# Reading a nanobody interface on ribosomal protein uL23, edit by edit

The landmark of this site is a tryptophan on a helix of the target, where a large, flat, greasy side chain is available for a binder to cover. The target is the large ribosomal subunit protein uL23 from an unclassified Maricaulis, and the binder is a nanobody, a single antibody domain that makes contact mainly through three loops, CDR1 to CDR3. Nobody measured binding here: the structures and the effects described all came from a prediction model.

Target sequence: MSVAARHYDVILSPVFTEKSTLLEEGKNAFYVPVSATKKEIKEAVEAIWAHEKKTVVAVNTIKIHGKVKRFRGMLGKRNDQKKAIVTFEDGKSLDLTGDF

Starting nanobody sequence: DVQLVESGGGLVQPGGSLRLSCAASGRSIRYAVNGWFRQAPGKEREFVVAINPKGKTKDAVSLEGRFTISRDNAKNTVYLQINSLRPEDTAVYYCASILFYTGRSPDPEEVYDYWGQGTLVTVSS

The two are predicted to dock like this:
Amino acid sequence: MSVAARHYDVILSPVFTEKSTLLEEGKNAFYVPVSATKKEIKEAVEAIWAHEKKTVVAVNTIKIHGKVKRFRGMLGKRNDQKKAIVTFEDGKSLDLTGDF
Amino acid sequence: DVQLVESGGGLVQPGGSLRLSCAASGRSIRYAVNGWFRQAPGKEREFVVAINPKGKTKDAVSLEGRFTISRDNAKNTVYLQINSLRPEDTAVYYCASILFYTGRSPDPEEVYDYWGQGTLVTVSS
């Protein structure tokens, strides 16, 4: 059975540039829509990685504000971003590197 | 949402070569596992080959190296190069994607979230 599409609307991509200390703390980071709630993030992570049998015990979000810049005399702003730091009950992070 | 569209299928003679393309839209496939499956007439769909985000591959069809997967992240496209074609390679070829890799084996169909419509490859006998 495929994962419901709404969960992929919540988890946009992993953050692979994160420092290894998150992985050692049993955490992973993801980009999510600015509007995503912690409940939606928890549900999406648990559904997408259901076969890992992970339980999310904490979600911490960080909003990253876009910078204002001029373009052809018009003010423009890059899209705001949101990171979610997800903590797992078992203290082990997901291995998202893609080794077979 | 993600769409996968295969192309490049057609009629080819034994011993020939063919390159299939799978154009993805809606999301980047950079962090995905991408795979190719095929279904010959009257048979179940079977795993052919997959590529992970680091570019490592796993093939299931042959140790002969006749099936080579590659990915162009800039074009958001996956390719299947098929060499030394044989009549038994006649099948509908499907590309498929697991948007976020989790370390699972890429062989079972059940692990893939998105599928293309397929492209027919016919190898004349």

Residues are numbered sequentially along each chain, not by an antibody scheme. The tryptophan is the target's Trp49. Near it lie the target's Tyr8, the strand residues Leu12, Ser13 and Pro14, and a tail ending in Phe100. The binder has its own Phe100, in CDR3, and in the starting model that ring packed against Tyr8, Trp49 and their greasy neighbors. CDR1 and CDR2 reached toward the strand and the tail. Each mutant below was compared with the running best, which at first was the starting design.

## Asn52Asp

Asn52, in CDR2, hydrogen-bonded through its side chain to the backbone of the target's Gly98 and packed on the target's Phe100. The edit swapped its amide for a negatively charged acid. The mutant was a poorer predicted binder, so Asn52 stayed. Asp52 still packed on Phe100 but lost the bond to Gly98, which probably accounts for some of the drop. Elsewhere, the binder's Thr102 gained a hydrogen bond to the target's Glu52, while its Tyr31 no longer packed on Pro14.

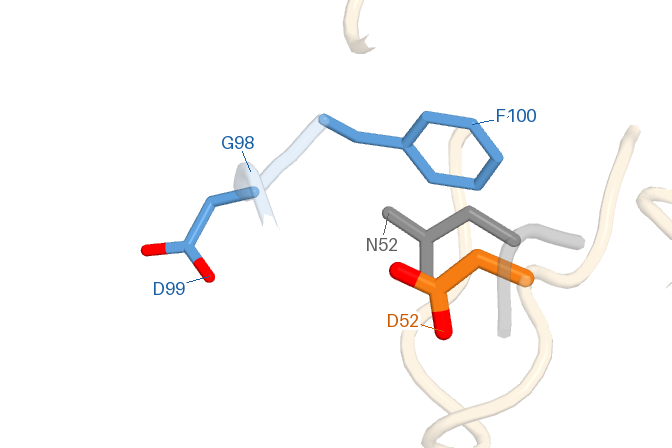
Asn52Asp in close-up, with the old side chain in gray, the new one in orange, and the target's Gly98, Asp99 and Phe100 in blue. In every panel, a dashed line is a polar contact in that particular model; the text counts only contacts that most of the models share.

## Thr102Asn

Thr102, in CDR3, packed on the target's Trp49. The edit replaced it with asparagine, which is a little larger and more polar. This was expected to help, and Asn102 was carried forward. The new side chain made only light contact with the target's Ile48, Trp49, His51 and Glu52, while the binder's Lys54 gained a salt bridge with the target's Asp99. A polar side chain may suit the His51 and Glu52 side of this patch, though such loose contacts do not fully explain the gain.

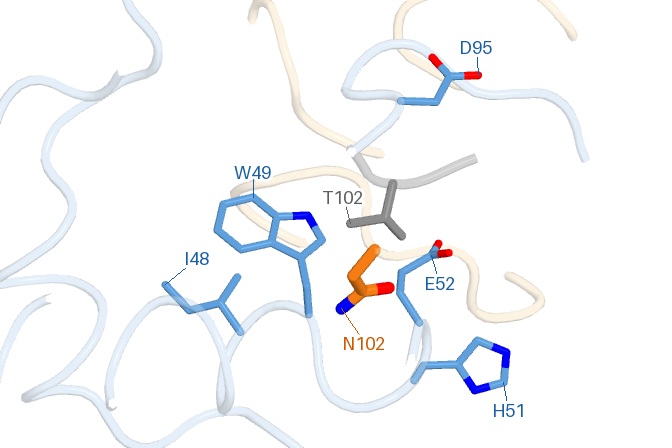
Thr102Asn beside the target's Ile48, Trp49, His51, Glu52 and Asp95.

## Ile98Asn

Ile98 sits early in CDR3 and had no steady contact with the target. The edit exchanged a greasy side chain for a polar one. The prediction hardly moved, and Ile98 was kept. Asn98 only brushed the target's Tyr8, which fits a position with little direct role in the interface.

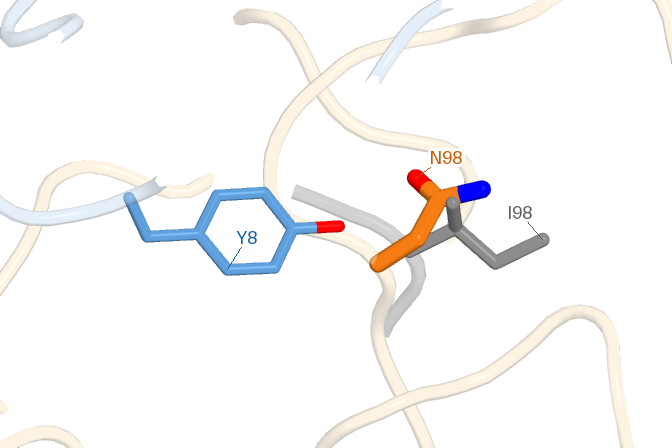
Ile98Asn beside the target's Tyr8.

## Ile51Tyr

Ile51, in CDR2, lightly touched the target's Phe100. The edit put a much bulkier aromatic side chain in its place. The modelled interface deteriorated, and the running best kept Ile51. Tyr51 touched Phe100 just as lightly as before, so the contacts do not explain the loss.

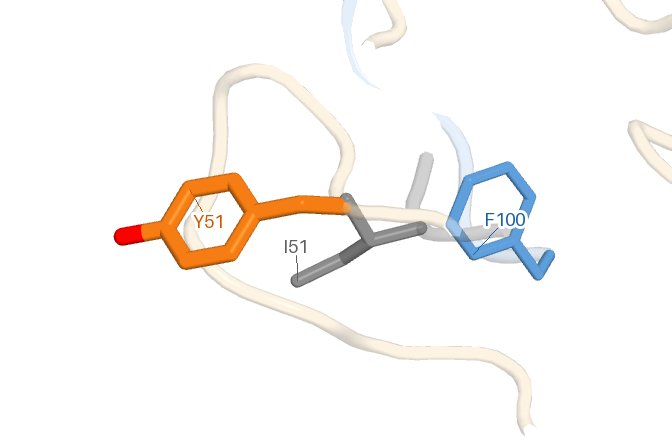
Ile51Tyr beside the target's Phe100.

## Val33Ala

Val33, in CDR1, packed on the target's Phe100. The edit trimmed it to alanine, removing greasy surface. It was expected to hurt badly, and Val33 stayed. Ala33 kept only a faint contact with Phe100. The binder's Tyr101 shifted too: it gained packing on the target's Asp99 and Phe100 but lost its backbone hydrogen bond to Trp49 and its packing on Leu96. The likely reason is that alanine is too small to cover the Phe100 ring.

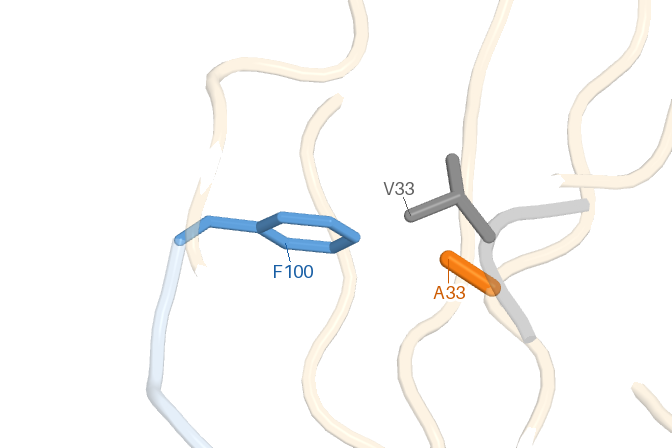
Val33Ala beside the target's Phe100.

## Arg30Ser

Arg30, in CDR1, had no steady contact with the target. The edit replaced its long, charged side chain with a short, neutral one. The modelled interface improved, and Ser30 joined Asn102 in the running best. Ser30 made no steady contact either, but the neighboring Tyr31 now packed on the target's Ser13 as well as on Pro14 and Phe16. That extra packing may be part of the answer; the contacts show no more.

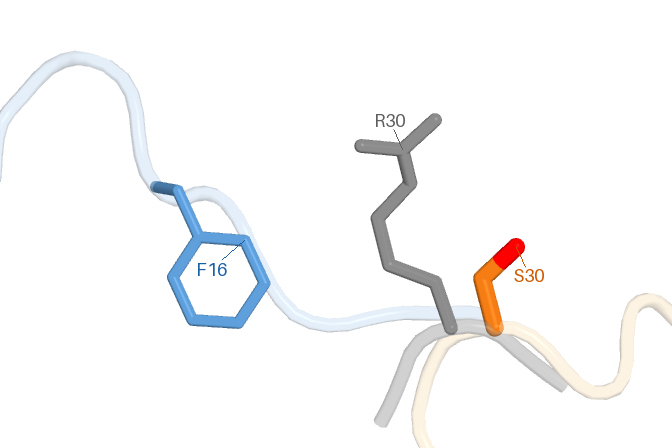
Arg30Ser, with the target's Phe16 drawn.

## Tyr112Phe

Tyr112, late in CDR3, lightly touched the target's Ser2. The edit removed only the ring's hydroxyl group. The mutant was a poorer predicted binder, and Tyr112 was retained. Phe112 had no steady contact with the target, so the missing polar group may have mattered beside a serine.

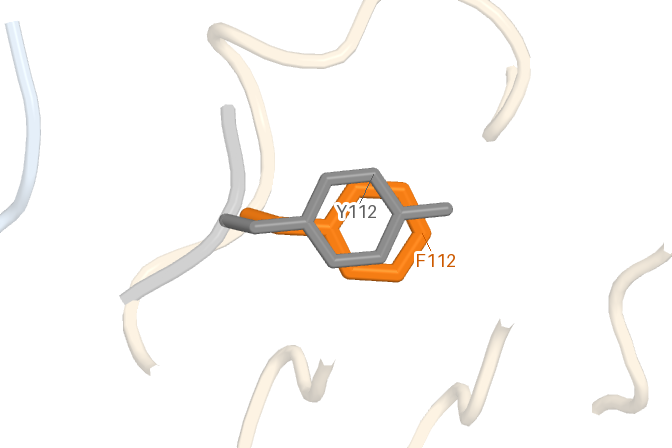
Tyr112Phe in close-up, with no target residue near enough to be drawn.

## Lys54Phe, Lys58Tyr, Asn102Tyr and Asp113Lys

Four edits came together here. In CDR2, Lys54 packed on the target's Thr97 and formed a salt bridge with Asp99, while Lys58 packed on Phe100. In CDR3, Asn102 rested loosely near Trp49, and Asp113 hydrogen-bonded to Tyr8 and to the backbone of Val3. The set was expected to hurt badly, and none of it was kept. The model could not place the mutant reliably, so there are no new contacts to read. Losing the positive charge opposite Asp99 is a plausible contributor, but the four effects cannot be separated.

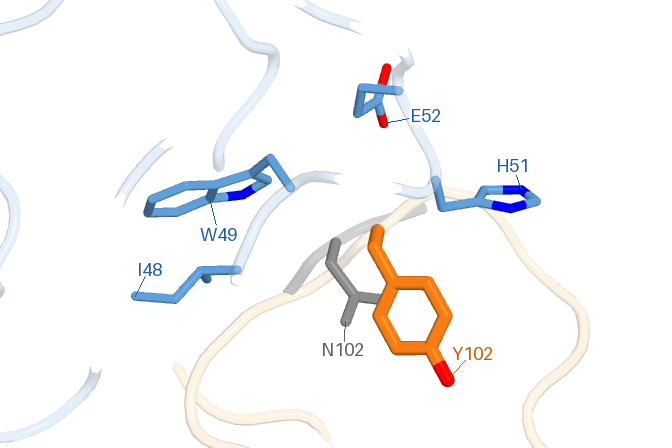
Asn102Tyr, with the mutant laid onto the earlier design's pose, beside the target's Ile48, Trp49, His51 and Glu52.

## Tyr31Ser, Ile51Phe, Thr57Val and Lys58Tyr

Tyr31 packed on the target's Ser13, Pro14 and Phe16. The other three positions, all in CDR2, met the target's Phe100: Lys58 packed on it, while Ile51 and Thr57 touched it lightly. With all four edits made, the mutant was a far poorer predicted binder, and the running best was unchanged. Its position on the target was again too uncertain to interpret. Serine lacks the ring that covered Pro14 and Phe16, which may have contributed, but nothing here isolates it.

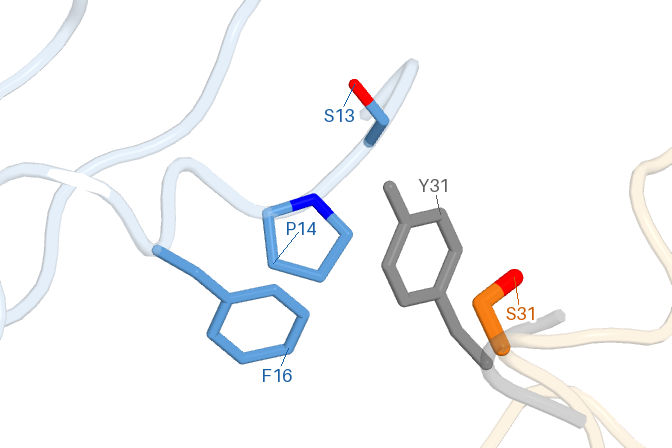
Tyr31Ser, with the mutant laid onto the earlier design's pose, beside the target's Ser13, Pro14 and Phe16.

## Leu99Asn

Leu99, in CDR3, packed on the target's Tyr8. The edit kept a similar size but made the side chain polar. The modelled interface deteriorated sharply, and Leu99 stayed. Asn99 still packed on Tyr8, and the binder's Arg27 moved its packing from Leu12 to Tyr8. Because contact at 99 survived, the likelier problem is polarity: an amide is a poor substitute for a greasy side chain against an aromatic ring.

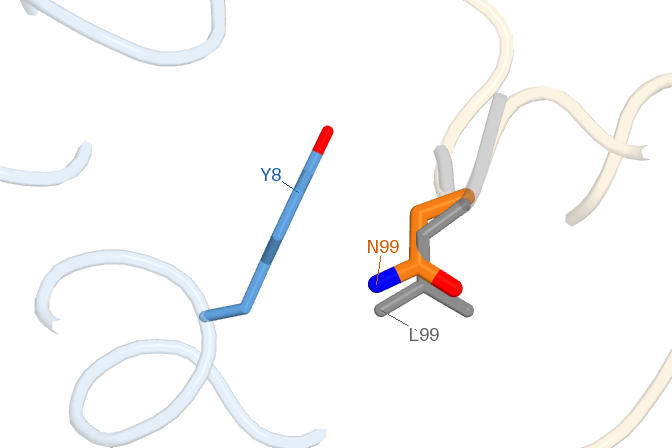
Leu99Asn beside the target's Tyr8.

## Glu110Asp

Glu110, in CDR3, lightly touched the target's Met1 and Ser2. The edit kept the negative charge and shortened the side chain. It made almost no difference to the prediction, and Glu110 was kept. Asp110 still grazed Ser2, in line with so small a change at a loosely held position.

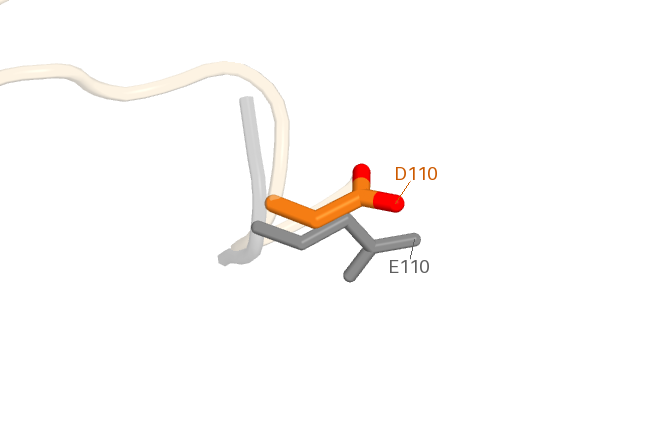
Glu110Asp in close-up, with no target residue near enough to be drawn.

## Arg27Glu, Ala50Pro, Phe100Leu and Tyr112Leu

Arg27, in CDR1, hydrogen-bonded through its side chain to the backbone of the target's Tyr8, Ile11 and Leu12. The binder's Phe100 packed on Tyr8, Ile11, Ser13, Pro14, Ile48 and Trp49. Ala50 and Tyr112 made light contacts with Phe100 and Ser2 of the target. Changing all four was expected to hurt badly, and all four original residues stayed. No dependable placement emerged. Reversing the charge at 27 and losing the aromatic ring at 100 are both plausible causes, but the blame cannot be divided.

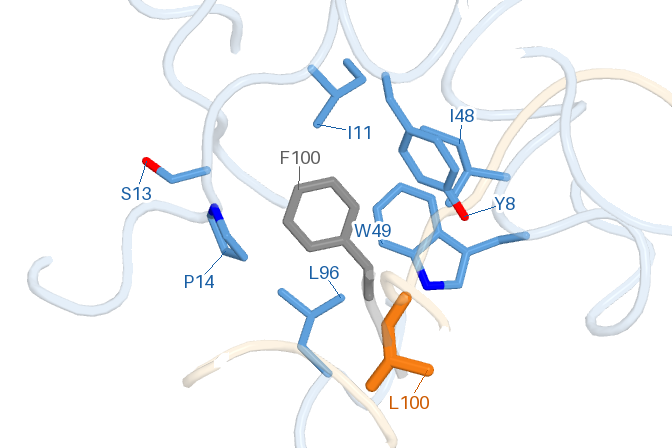
Phe100Leu, with the mutant laid onto the earlier design's pose, beside the target's Tyr8, Ile11, Ser13, Pro14, Ile48, Trp49 and Leu96.

## Asn52Asp, Asp107Glu, Glu110Asp and Asp113Thr

Asn52 hydrogen-bonded to the backbone of the target's Gly98, and Asp113 to Tyr8 and the backbone of Val3. Glu110 made light contacts, and Asp107 had no steady one. Together the four edits gave a better predicted binder, and all were carried forward.

Asp52 now hydrogen-bonded to the backbone of Asp99 and packed on Gly98 and Phe100. Asp110 formed a backbone-to-backbone hydrogen bond with Ser2. Thr113 kept its bond to the Val3 backbone and packed on Ala5 and Tyr8, while Glu107 still touched nothing steadily. Some packing by Tyr31 and Tyr101 was lost. The new hydrogen bonds may have helped, but no single edit can take the credit, and Asn52Asp alone had looked harmful in the starting design.

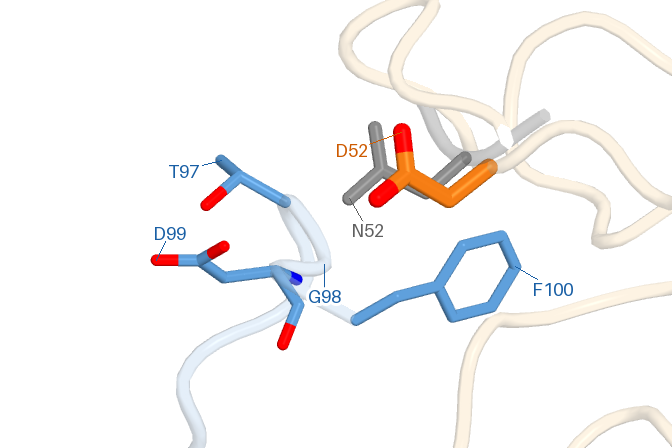
Asn52Asp beside the target's Thr97, Gly98, Asp99 and Phe100.

## Tyr31Val, Phe100Gln, Asn102Ile and Val111Arg

Tyr31 packed on the target's Pro14 and Phe16, and the binder's Phe100 filled the greasy patch around Tyr8 and Trp49. Asn102 sat loosely near Trp49, and Val111 lightly touched Ser2. The combined mutant was a far poorer predicted binder, and nothing was carried forward. The model settled on no trustworthy arrangement. Placing a polar glutamine in the greasy patch probably hurt, though the other edits may share the blame.

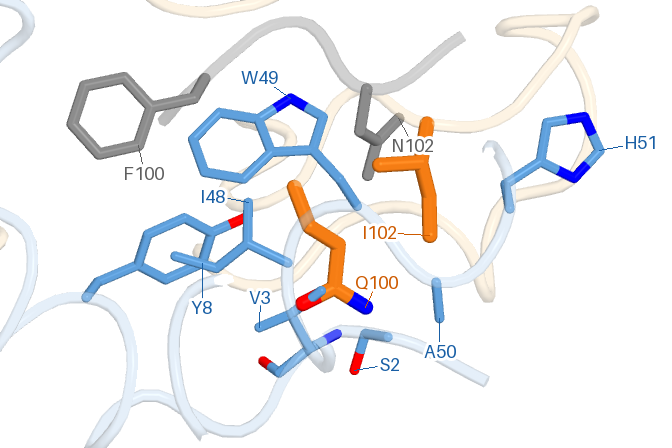
Phe100Gln and Asn102Ile, with the mutant laid onto the earlier design's pose, beside the target's Ser2, Val3, Tyr8, Ile48, Trp49, Ala50 and His51.

## Asp52Asn, Lys54Gln, Asn102Tyr and Thr113Leu

Asp52 hydrogen-bonded to the backbone of Asp99, Lys54 packed on Thr97 and Gly98, Asn102 made loose contacts around Trp49, and Thr113 bonded to the backbone of Val3. Changing all four was expected to hurt badly, so the running best held. Tyr102 did pack on Trp49 and Leu96, and Asn52 bonded to the backbone of Gly98. But Leu113 lost the bond to Val3, as expected of a side chain with no polar group, and Tyr101 lost its backbone bond to Trp49. Which edit mattered most is unknown.

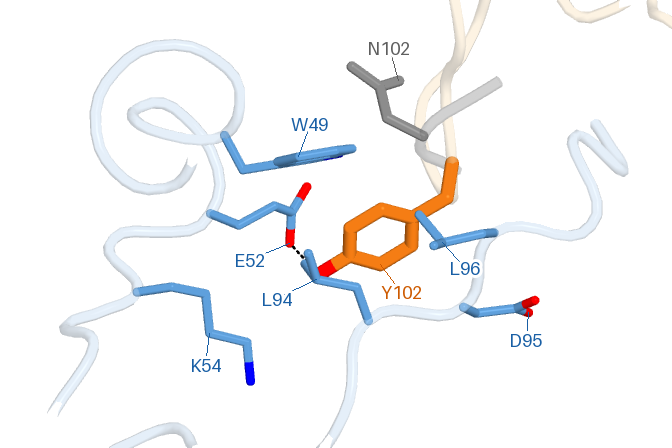
Asn102Tyr, with the old binder laid onto the new pose, beside the target's Trp49, Glu52, Lys54, Leu94, Asp95 and Leu96.

## Asp52His

Asp52 packed on the target's Gly98 and Phe100 and hydrogen-bonded to the backbone of Asp99. The edit replaced the small acid with a larger ring. The modelled interface deteriorated sharply, and Asp52 stayed. His52 bonded to the backbone of Gly98 instead and packed on Asp99 and Phe100. Around it, Arg27 lost its bond to Ile11, and Pro53 its packing on Thr97. The bulkier ring may have disturbed its surroundings.

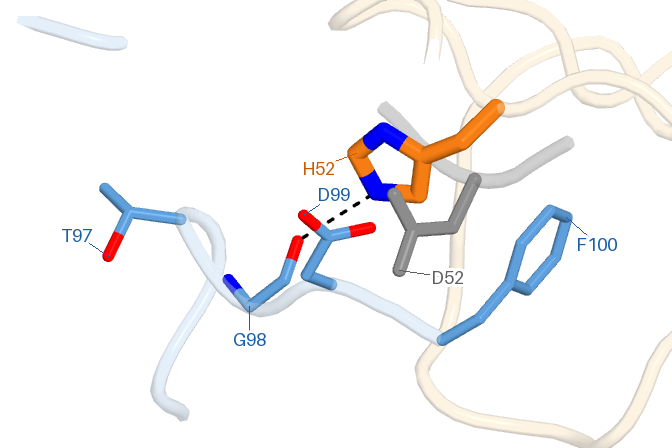
Asp52His beside the target's Thr97, Gly98, Asp99 and Phe100.

## The overall best

The best design carried Arg30Ser, Asn52Asp, Thr102Asn, Asp107Glu, Glu110Asp and Asp113Thr. It was a far better predicted binder than the starting design, with a confidently modelled interface.

Final nanobody sequence: DVQLVESGGGLVQPGGSLRLSCAASGRSISYAVNGWFRQAPGKEREFVVAIDPKGKTKDAVSLEGRFTISRDNAKNTVYLQINSLRPEDTAVYYCASILFYNGRSPEPEDVYTYWGQGTLVTVSS

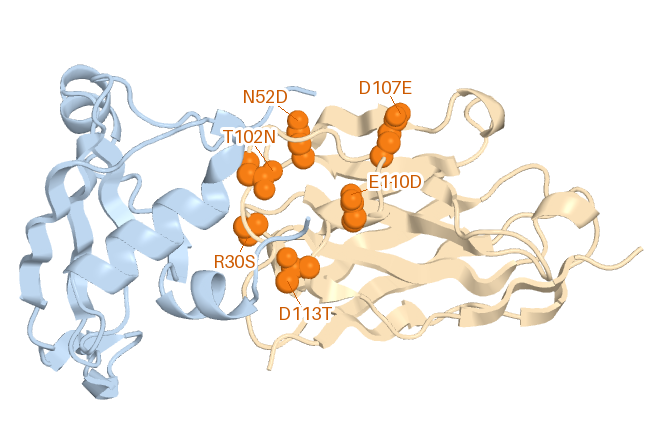
The whole final complex, with the target in pale blue, the binder in pale orange, and the side chains that differ from the start as orange spheres.

## What this target wants from a binder

The predictions favor a greasy core. Leu99 against Tyr8 and Val33 against the target's Phe100 have the clearest support, since one edit at either position was costly. The binder's Phe100, over Tyr8 and Trp49, and Tyr31, near Pro14 and Phe16, look like aromatic positions, but their replacements were tried only in groups.

Around that core, the predictions favor polar side chains that reach the target's backbone. Arg27 does so beside the strand, and Thr113 at Val3. At 52, aspartate worked in the final setting, where histidine did not, yet it looked worse than asparagine in the starting design, so its value depends on its surroundings. Lysines at 54 and 58 suit the tail, and Lys56 pairs with Asp99, though no edit tested 56 and none isolated the other two.

At 102, asparagine was favored over threonine, while tyrosine and isoleucine appeared only in failing groups. It seems wise to keep Tyr112 and Ile51, to avoid polar swaps in the core, and to avoid bulk at 51 and 52. Positions 98 and 110 looked tolerant of the single edits tried. One blemish remains: the binder's Asp1 sits near the target's Asp9, a pairing of like charges that no edit addressed.